User: The target is a DUF3885 domain-containing protein from Sphingobacteriaceae.

Target sequence: MINTWKDFEDTFNNVFGRINTTSLASIDRNRLRIELGGEGDDSARVIQAIQRSNRILEYCFSGKDVWIRAILWSEDEEAALEMAGLSVRSANKLFRQKKEDEEVLYLFFDRYTDSLGKVLTTSIINYEMALEPSANITCYFINLKDQLIINIYDDRGMDIFSPNDDLIYAIGRQFSGWLLK

Starting minibinder: MSEQRRFLMIKYKVLVDLAYMLMIESGVTREDIEERVDEVLESYSDEITDKQRRILRRKILFMLDDLEAYL

The two are predicted to dock like this:
């Protein structure tokens, strides 16, 4: 039973090992890197990045529960998310880890929804493109049962990691045309 | 330039500088990385507040923690 952010971190480490949840870039096995925005003008890149990221999130999380680990890089970001369409209080569970200048939110939703994915991906991608609505956040989508973690790091790409060989292989085949070399 | 764009510009300039250093140098320590981040951020001290500098520093180092574990 996960009742605190420390309980979440313990469960996370049991599932994924001790990996740095701030960046998946250094993981060399069972990690997929997805091209989101690609080439083109800023508008085309934003549209494609939002579309590709949500297609992947739907494939991976549709009909499932999800943990969102969100690093809010300033005190304004919770309000920014609310303006973008996500009240953090709508989560079935909400834990807060206050750090010196940033806050980490751990949100649990019983069921992933397309609107959740749209708000979070749009907020991240728009921020990196200096568009609104936006939020200066780092965000991880996690399903503990499926042993899956996804990080959309900016408008250029996302990383997908799972210690489950079959799962990561299936995702890579599904989205083979978007894999970065 | 807007505050958001300035924040993003500075973040990317620091990250590019670090990526170059990590590509060409060996034996790079955590202290070397922190010193370089501080050097580049100091060059923008007239454009950002102390709070903004602390946030940038923390976000940049946070993004690179995983890379340090492999060095």
């Amino acid at each position: 039973m996960i009742n605190t952010w420390k309980d979440f971190e313990d469960t996370f480490n049991n599932v994924f090992g001790r990996i740095n949840t701030t960046s998946l870039a250094s993981i060399d096995r069972n990690r997929l890197r997805i091209e989101l925005g690609g080439e083109g003008d800023d508008s085309a890149r934003v549209i494609q990045a939002i579309q590709r990221s949500n297609r992947i999130l739907e494939y991976c999380f549709s009909g499932k529960d999800v943990w969102i680990r969100a690093i809010l890089w300033s005190e304004d970001e919770e309000a920014a998310l609310e303006m973008a369409g996500l009240s953090v209080r709508s989560a079935n569970k909400l834990f807060r880890q206050k750090k010196e200048d940033e806050e980490v939110l751990y949100l649990f939703f019983d069921r992933y929804t397309d609107s959740l994915g749209k708000v979070l991906t749009t907020s991240i991608i728009n921020y990196e493109m200096a568009l609104e609505p936006s939020a200066n956040i780092t965000c991880y989508f996690i399903n503990l049962k499926d042993q899956l973690i996804i990080n959309i790091y900016d408008d250029r790409g996302m990383d997908i990691f799972s210690p489950n060989d079959d799962l990561i292989y299936a995702i890579g085949r599904q989205f083979s045309g978007w894999l970065l070399k | 330039m807007s505050e958001q764009r300035r924040f993003l510009m500075i973040k990317y300039k620091v990250l590019v500088d670090l990526a170059y250093m990590l590509m060409i140098e060996s034996g790079v320590t955590r202290e070397d990385i922190e010193e370089r981040v501080d050097e580049v951020l100091e060059s923008y001290s007239d454009e950002i507040t102390d709070k903004q500098r602390r946030i940038l520093r923390r976000k940049i180092l946070f993004m690179l923690d995983d890379l340090e574990a492999y060095l």

Expert: All the structures and binding changes here are computed predictions, not measurements.

User: What happens if the binder gets F to Y at position 62 and D to E at position 65?

Expert: Predicted binding is essentially unchanged. Both mutations in helix 3 are conservative, adding a hydroxyl to a ring and lengthening an acid. Neither this design nor the start docks reliably, so the start remains the current lead.

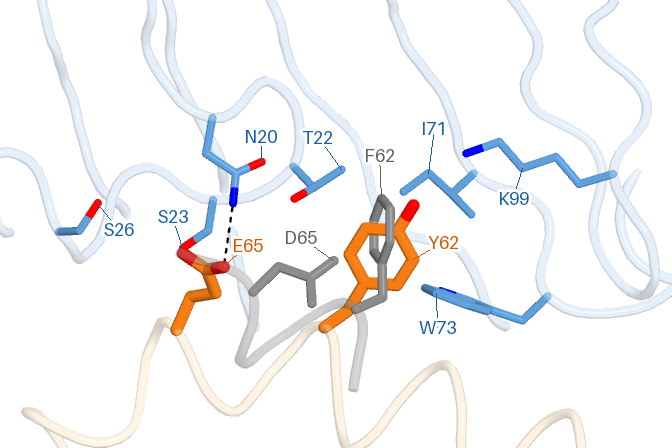
F to Y at position 62 and D to E at position 65, with old side chains gray, new ones orange, and target residues including N20, T22 and W73 blue. Throughout, dashed lines are the polar contacts of just the one model drawn; only those that persist from model to model count as bonds in the text.

User: What about R to A at position 58?

Expert: Computed binding stays about level, and the mutation is not kept. Removing this long, positive side chain from helix 3 leaves the binder's placement uncertain.

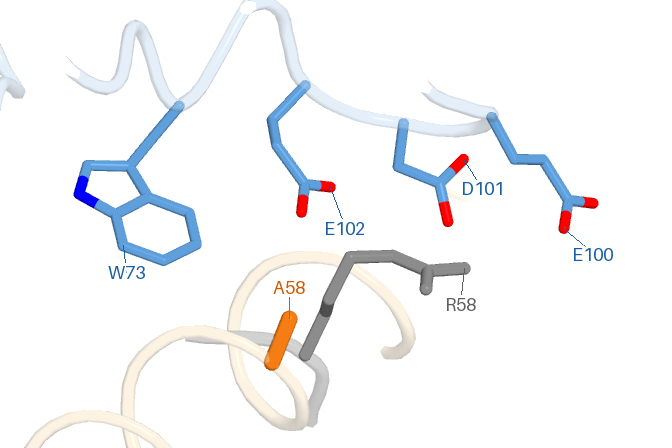
R to A at position 58, with target W73, E100, D101 and E102.

User: And K to V at position 11, Y to F at position 12 and R to E at position 58?

Expert: Predicted binding is reduced, so the start stays. Helix 1 loses a charge and a hydroxyl, while a charge on helix 3 is reversed. There are no dependable contacts to explain the drop.

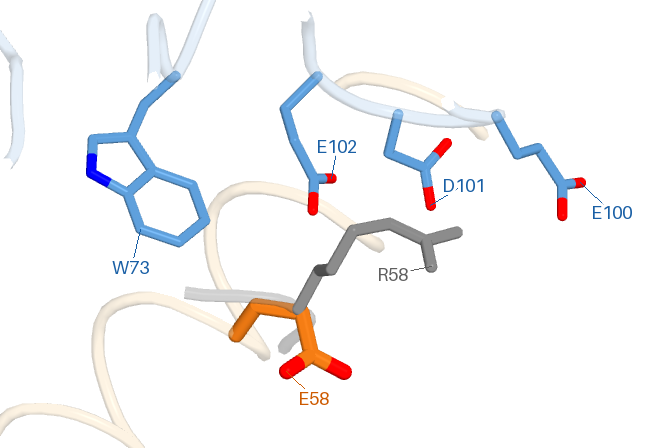
R to E at position 58, with target W73, E100, D101 and E102.

User: How about Q to F at position 4, I to W at position 55 and F to N at position 62?

Expert: Computed binding goes down, and the design is set aside. Large aromatics enter helices 1 and 3, while position 62 trades its ring for a small amide. With the docking unresolved, the cause is unclear.

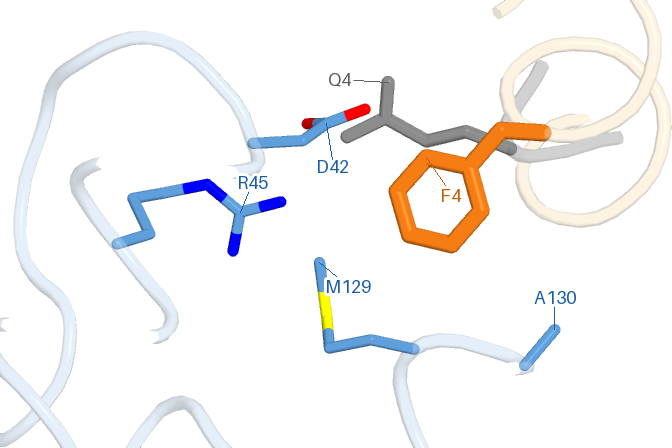
Q to F at position 4, with the old binder overlaid on the new pose and target D42, R45, M129 and A130.

User: What do Q to L at position 4, L to F at position 8 and K to E at position 59 do?

Expert: They reduce predicted binding and are dropped. Helix 1 becomes more hydrophobic and helix 3 more negative, but no trustworthy interface shows which matters.

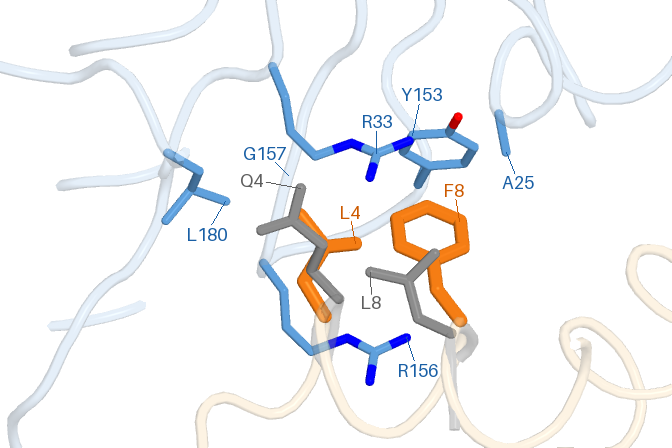
Q to L at position 4 and L to F at position 8, with the old binder overlaid on the new pose and target R33, Y153 and R156.

User: What about F to Y at position 62 alone?

Expert: Predicted binding is much the same. The extra hydroxyl does not settle where the binder sits, and the start is still the current lead.

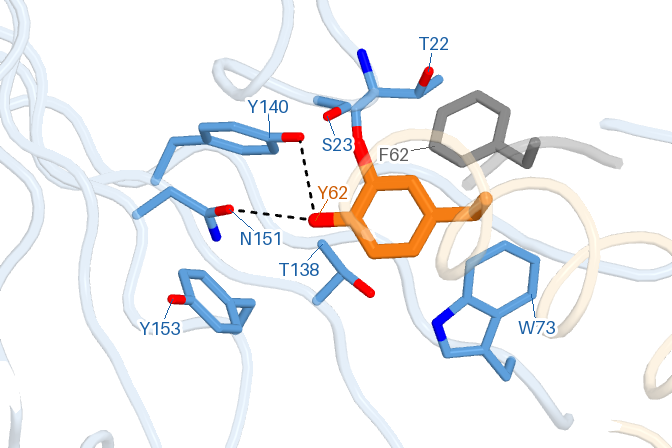
F to Y at position 62, with target T22, W73, T138 and Y140.

User: And D to Y at position 65?

Expert: Computed binding hardly moves. Exchanging this acid on helix 3 for an aromatic leaves the docking in doubt, so D65 stays.

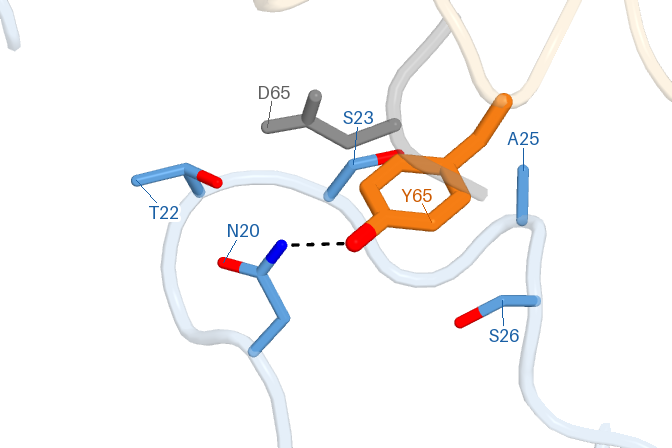
D to Y at position 65, with the old binder overlaid on the new pose and target N20, T22 and S23.

User: What comes of F to V at position 7 and I to V at position 55?

Expert: Predicted binding is greatly improved, and this becomes the current lead. The binder now takes a well-defined position, with V55 in helix 3 resting against target W73. V7 in helix 1 makes no lasting target contact.

Compact valine may fit the tryptophan ring better, or losing the bulky F7 may help the binder's helices settle together. Since the mutations arrive together, neither can take the credit alone.

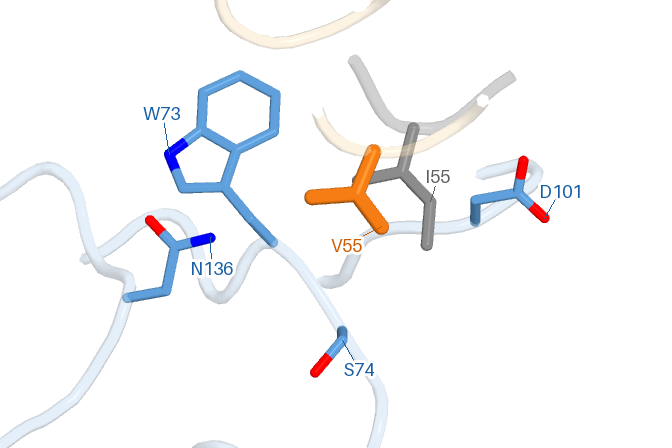
I to V at position 55, with target W73, S74, D101 and N136.

User: From there, what about R to E at position 58 and K to F at position 59?

Expert: Computed binding falls sharply, and the current lead stands. In that lead, both residues lie against target W73. R58 forms salt bridges with target D101 and E102, while K59 pairs with target E128 and hydrogen-bonds to N136.

The new design no longer docks reliably. Plausibly, E58 is repelled by the target's acids and F59 cannot replace lysine's polar contacts.

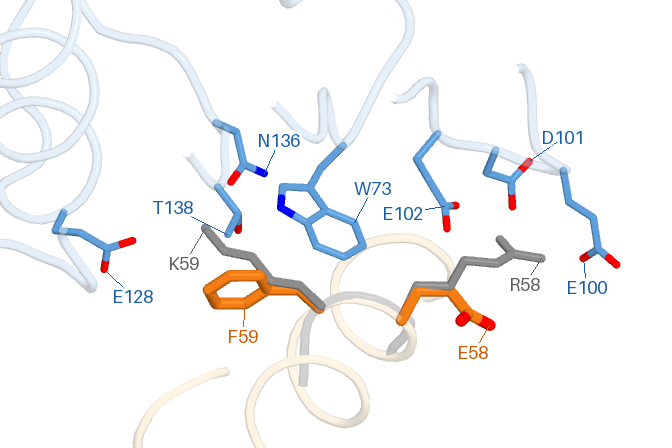
R to E at position 58 and K to F at position 59, overlaid on the earlier pose with target W73, D101, E102 and E128.

User: And V to L at position 55 with L to V at position 67?

Expert: Predicted binding is reduced, so neither is kept. L55 still meets target W73 and also reaches D101 and E102, while position 67 has no persistent target contact either way. Binder Q4 shifts from target Y127 and A130 to E132 and S134, and K59 loses its salt bridge to target E128.

Leucine, like the original isoleucine, may be too large here, though its effect is not isolated.

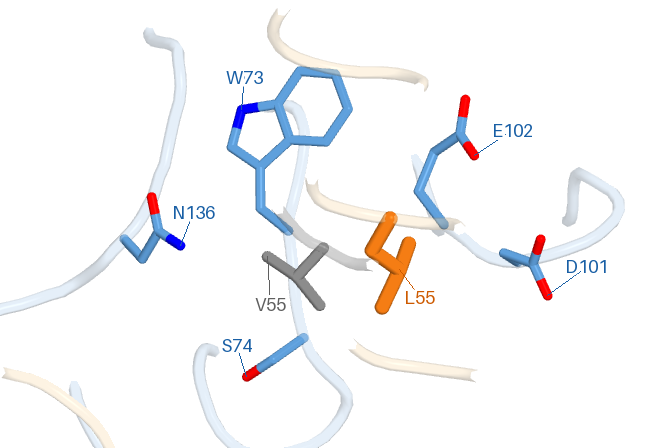
V to L at position 55, with target W73, D101 and E102.

User: What does K to R at position 11 do?

Expert: Computed binding goes up, making this the current lead. Either side chain forms a salt bridge from helix 1 to target E128, but arginine's longer reach and broad charged group may give better geometry. Elsewhere, binder R58 now presses against target E102, and binder D66 gains a salt bridge with target R33.

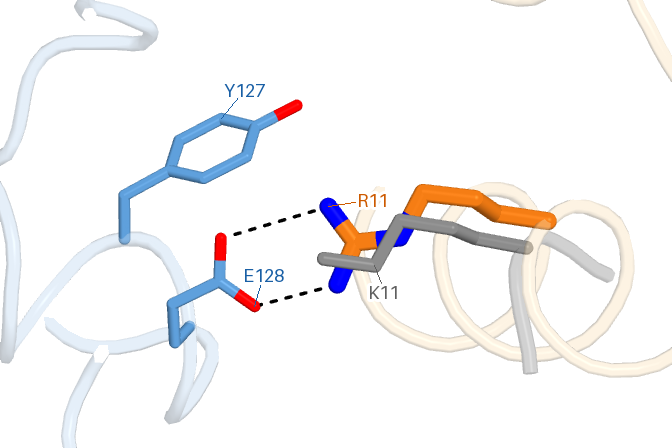
K to R at position 11, with target Y127 and E128.

User: How about K to R at position 59 and Y to E at position 70?

Expert: Predicted binding is strongly reduced, and the design is dropped. R59 keeps lysine's contacts with target W73 and N136 and pairs with E128. Position 70 goes from lying against target Y153 to hydrogen-bonding with it and touching R33.

These contacts look reasonable, but the binder shifts: Q4 loses target Y127 and A130, and K51 loses its salt bridge to target D76. That rearrangement may outweigh the local gains.

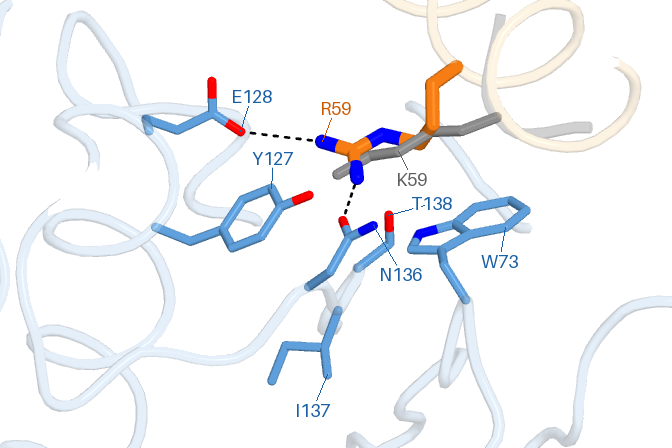
K to R at position 59, with target W73, E128 and N136.

User: What about Q to D at position 4 and F to L at position 62?

Expert: Computed binding drops steeply, so the current lead holds. There, Q4 hydrogen-bonds to the backbone of target Y127 and touches A130, while F62 nestles among target T22, I71, W73 and T138.

After the mutations, the placement is uncertain. Aspartate is shorter and lacks glutamine's amide, and leucine has no broad ring, so either site could suffer.

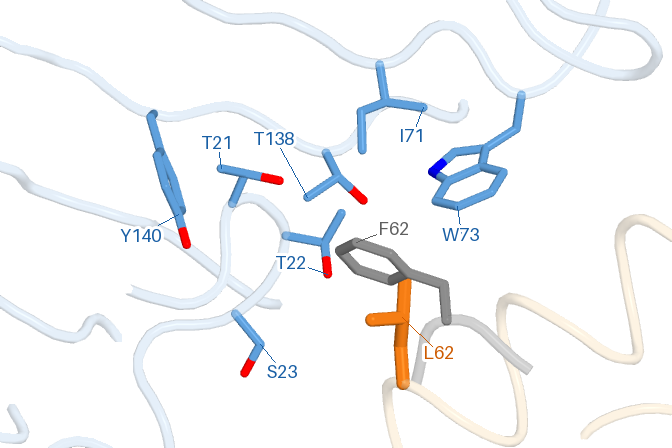
F to L at position 62, with target T22, I71, W73 and T138.

User: And L to S at position 8, R to W at position 58 and D to Q at position 65?

Expert: There is a large fall in predicted binding, and none is kept. In the current lead, L8 grazes target Y127, E128 and A130, R58 pairs with target D101 and E102, and D65 hydrogen-bonds to target N20 and T22.

The new design has no dependable docking. Tryptophan may crowd target W73, but losing leucine's hydrophobic surface or altering D65 could also contribute.

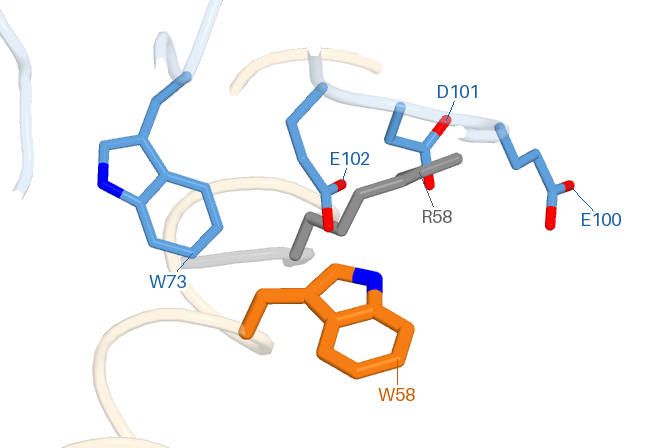
R to W at position 58, with target W73, D101 and E102.

User: What follows from F to L at position 62 with L to F at position 71?

Expert: Computed binding goes far down, leaving the current lead in place. L62 touches target T22, S23 and T138 but loses I71 and W73. At the binder's tail, F71 lacks the backbone hydrogen bond that L71 makes to target R156.

Both designs carrying L62 fare badly, which suggests that this patch favors an aromatic ring, although each has another mutation.

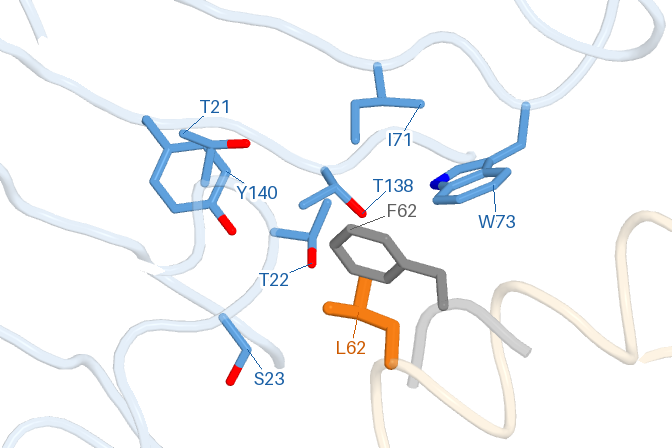
F to L at position 62, with target T22, S23, I71, W73 and T138.

User: What about L to M at position 18, R to A at position 58 and Y to E at position 70?

Expert: Predicted binding is improved, and all three are carried forward. Position 18 in helix 1 has no stable target contact before or after. A58 still touches target W73 but gives up the salt bridges to D101 and E102, so these appear dispensable. E70 leaves target Y153 and pairs with R33 in place of binder D66, while binder L8 settles against target Y127.

The new charge pair may help, but E70 also appears alongside R59 in a much poorer design, so no single mutation earns the credit.

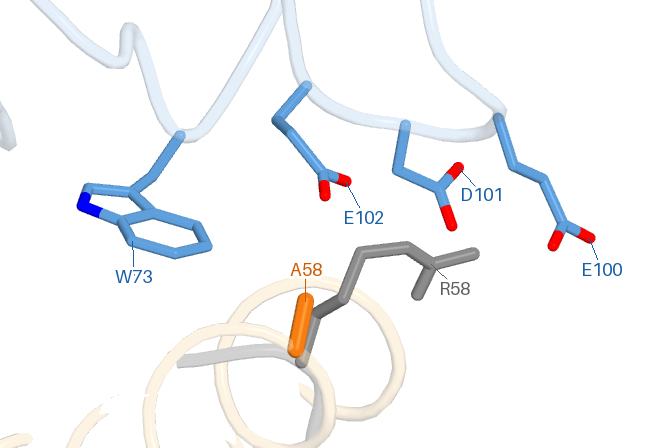
R to A at position 58, with target W73, D101 and E102.

User: Which design is best overall?

Expert: This one, with predicted binding far above the start. It carries V7, R11, M18, V55, A58 and E70.

Final sequence: MSEQRRVLMIRYKVLVDMAYMLMIESGVTREDIEERVDEVLESYSDEITDKQRRVLRAKILFMLDDLEAEL

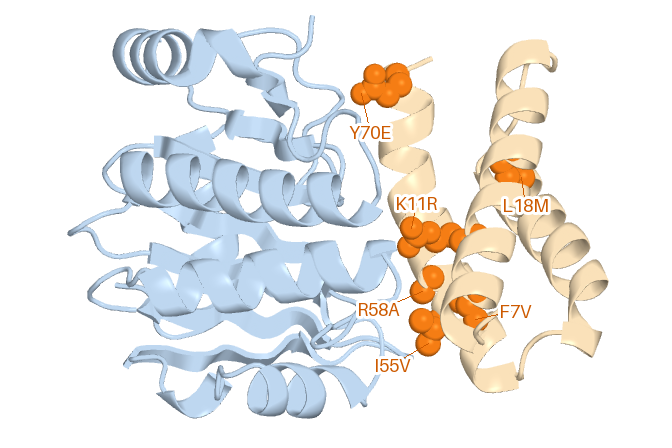
The whole final complex, with the target pale blue, the binder pale orange and side chains that differ from the start as orange spheres.

User: What does this target want from a binder?

Expert: The predictions favor close packing of helix 3 around target W73, with compact V55, small A58 and aromatic F62. K59 joins them and also reaches target E128 and N136.

Complementary charges surround this center: binder R11 meets target E128, K51 meets E75 and D76, R54 meets D101, and E70 meets R33. Binder D65 and D66 hydrogen-bond to target T22 and S23. On helix 1, polar Q4 and R5 bond to the target backbone at Y127 and M129, beside hydrophobic L8.

The predictions lean against larger side chains at 55, glutamate or tryptophan at 58, replacing Q4 or K59, and losing the ring at 62. Those cautions rest on combined mutations, so each remains an inference.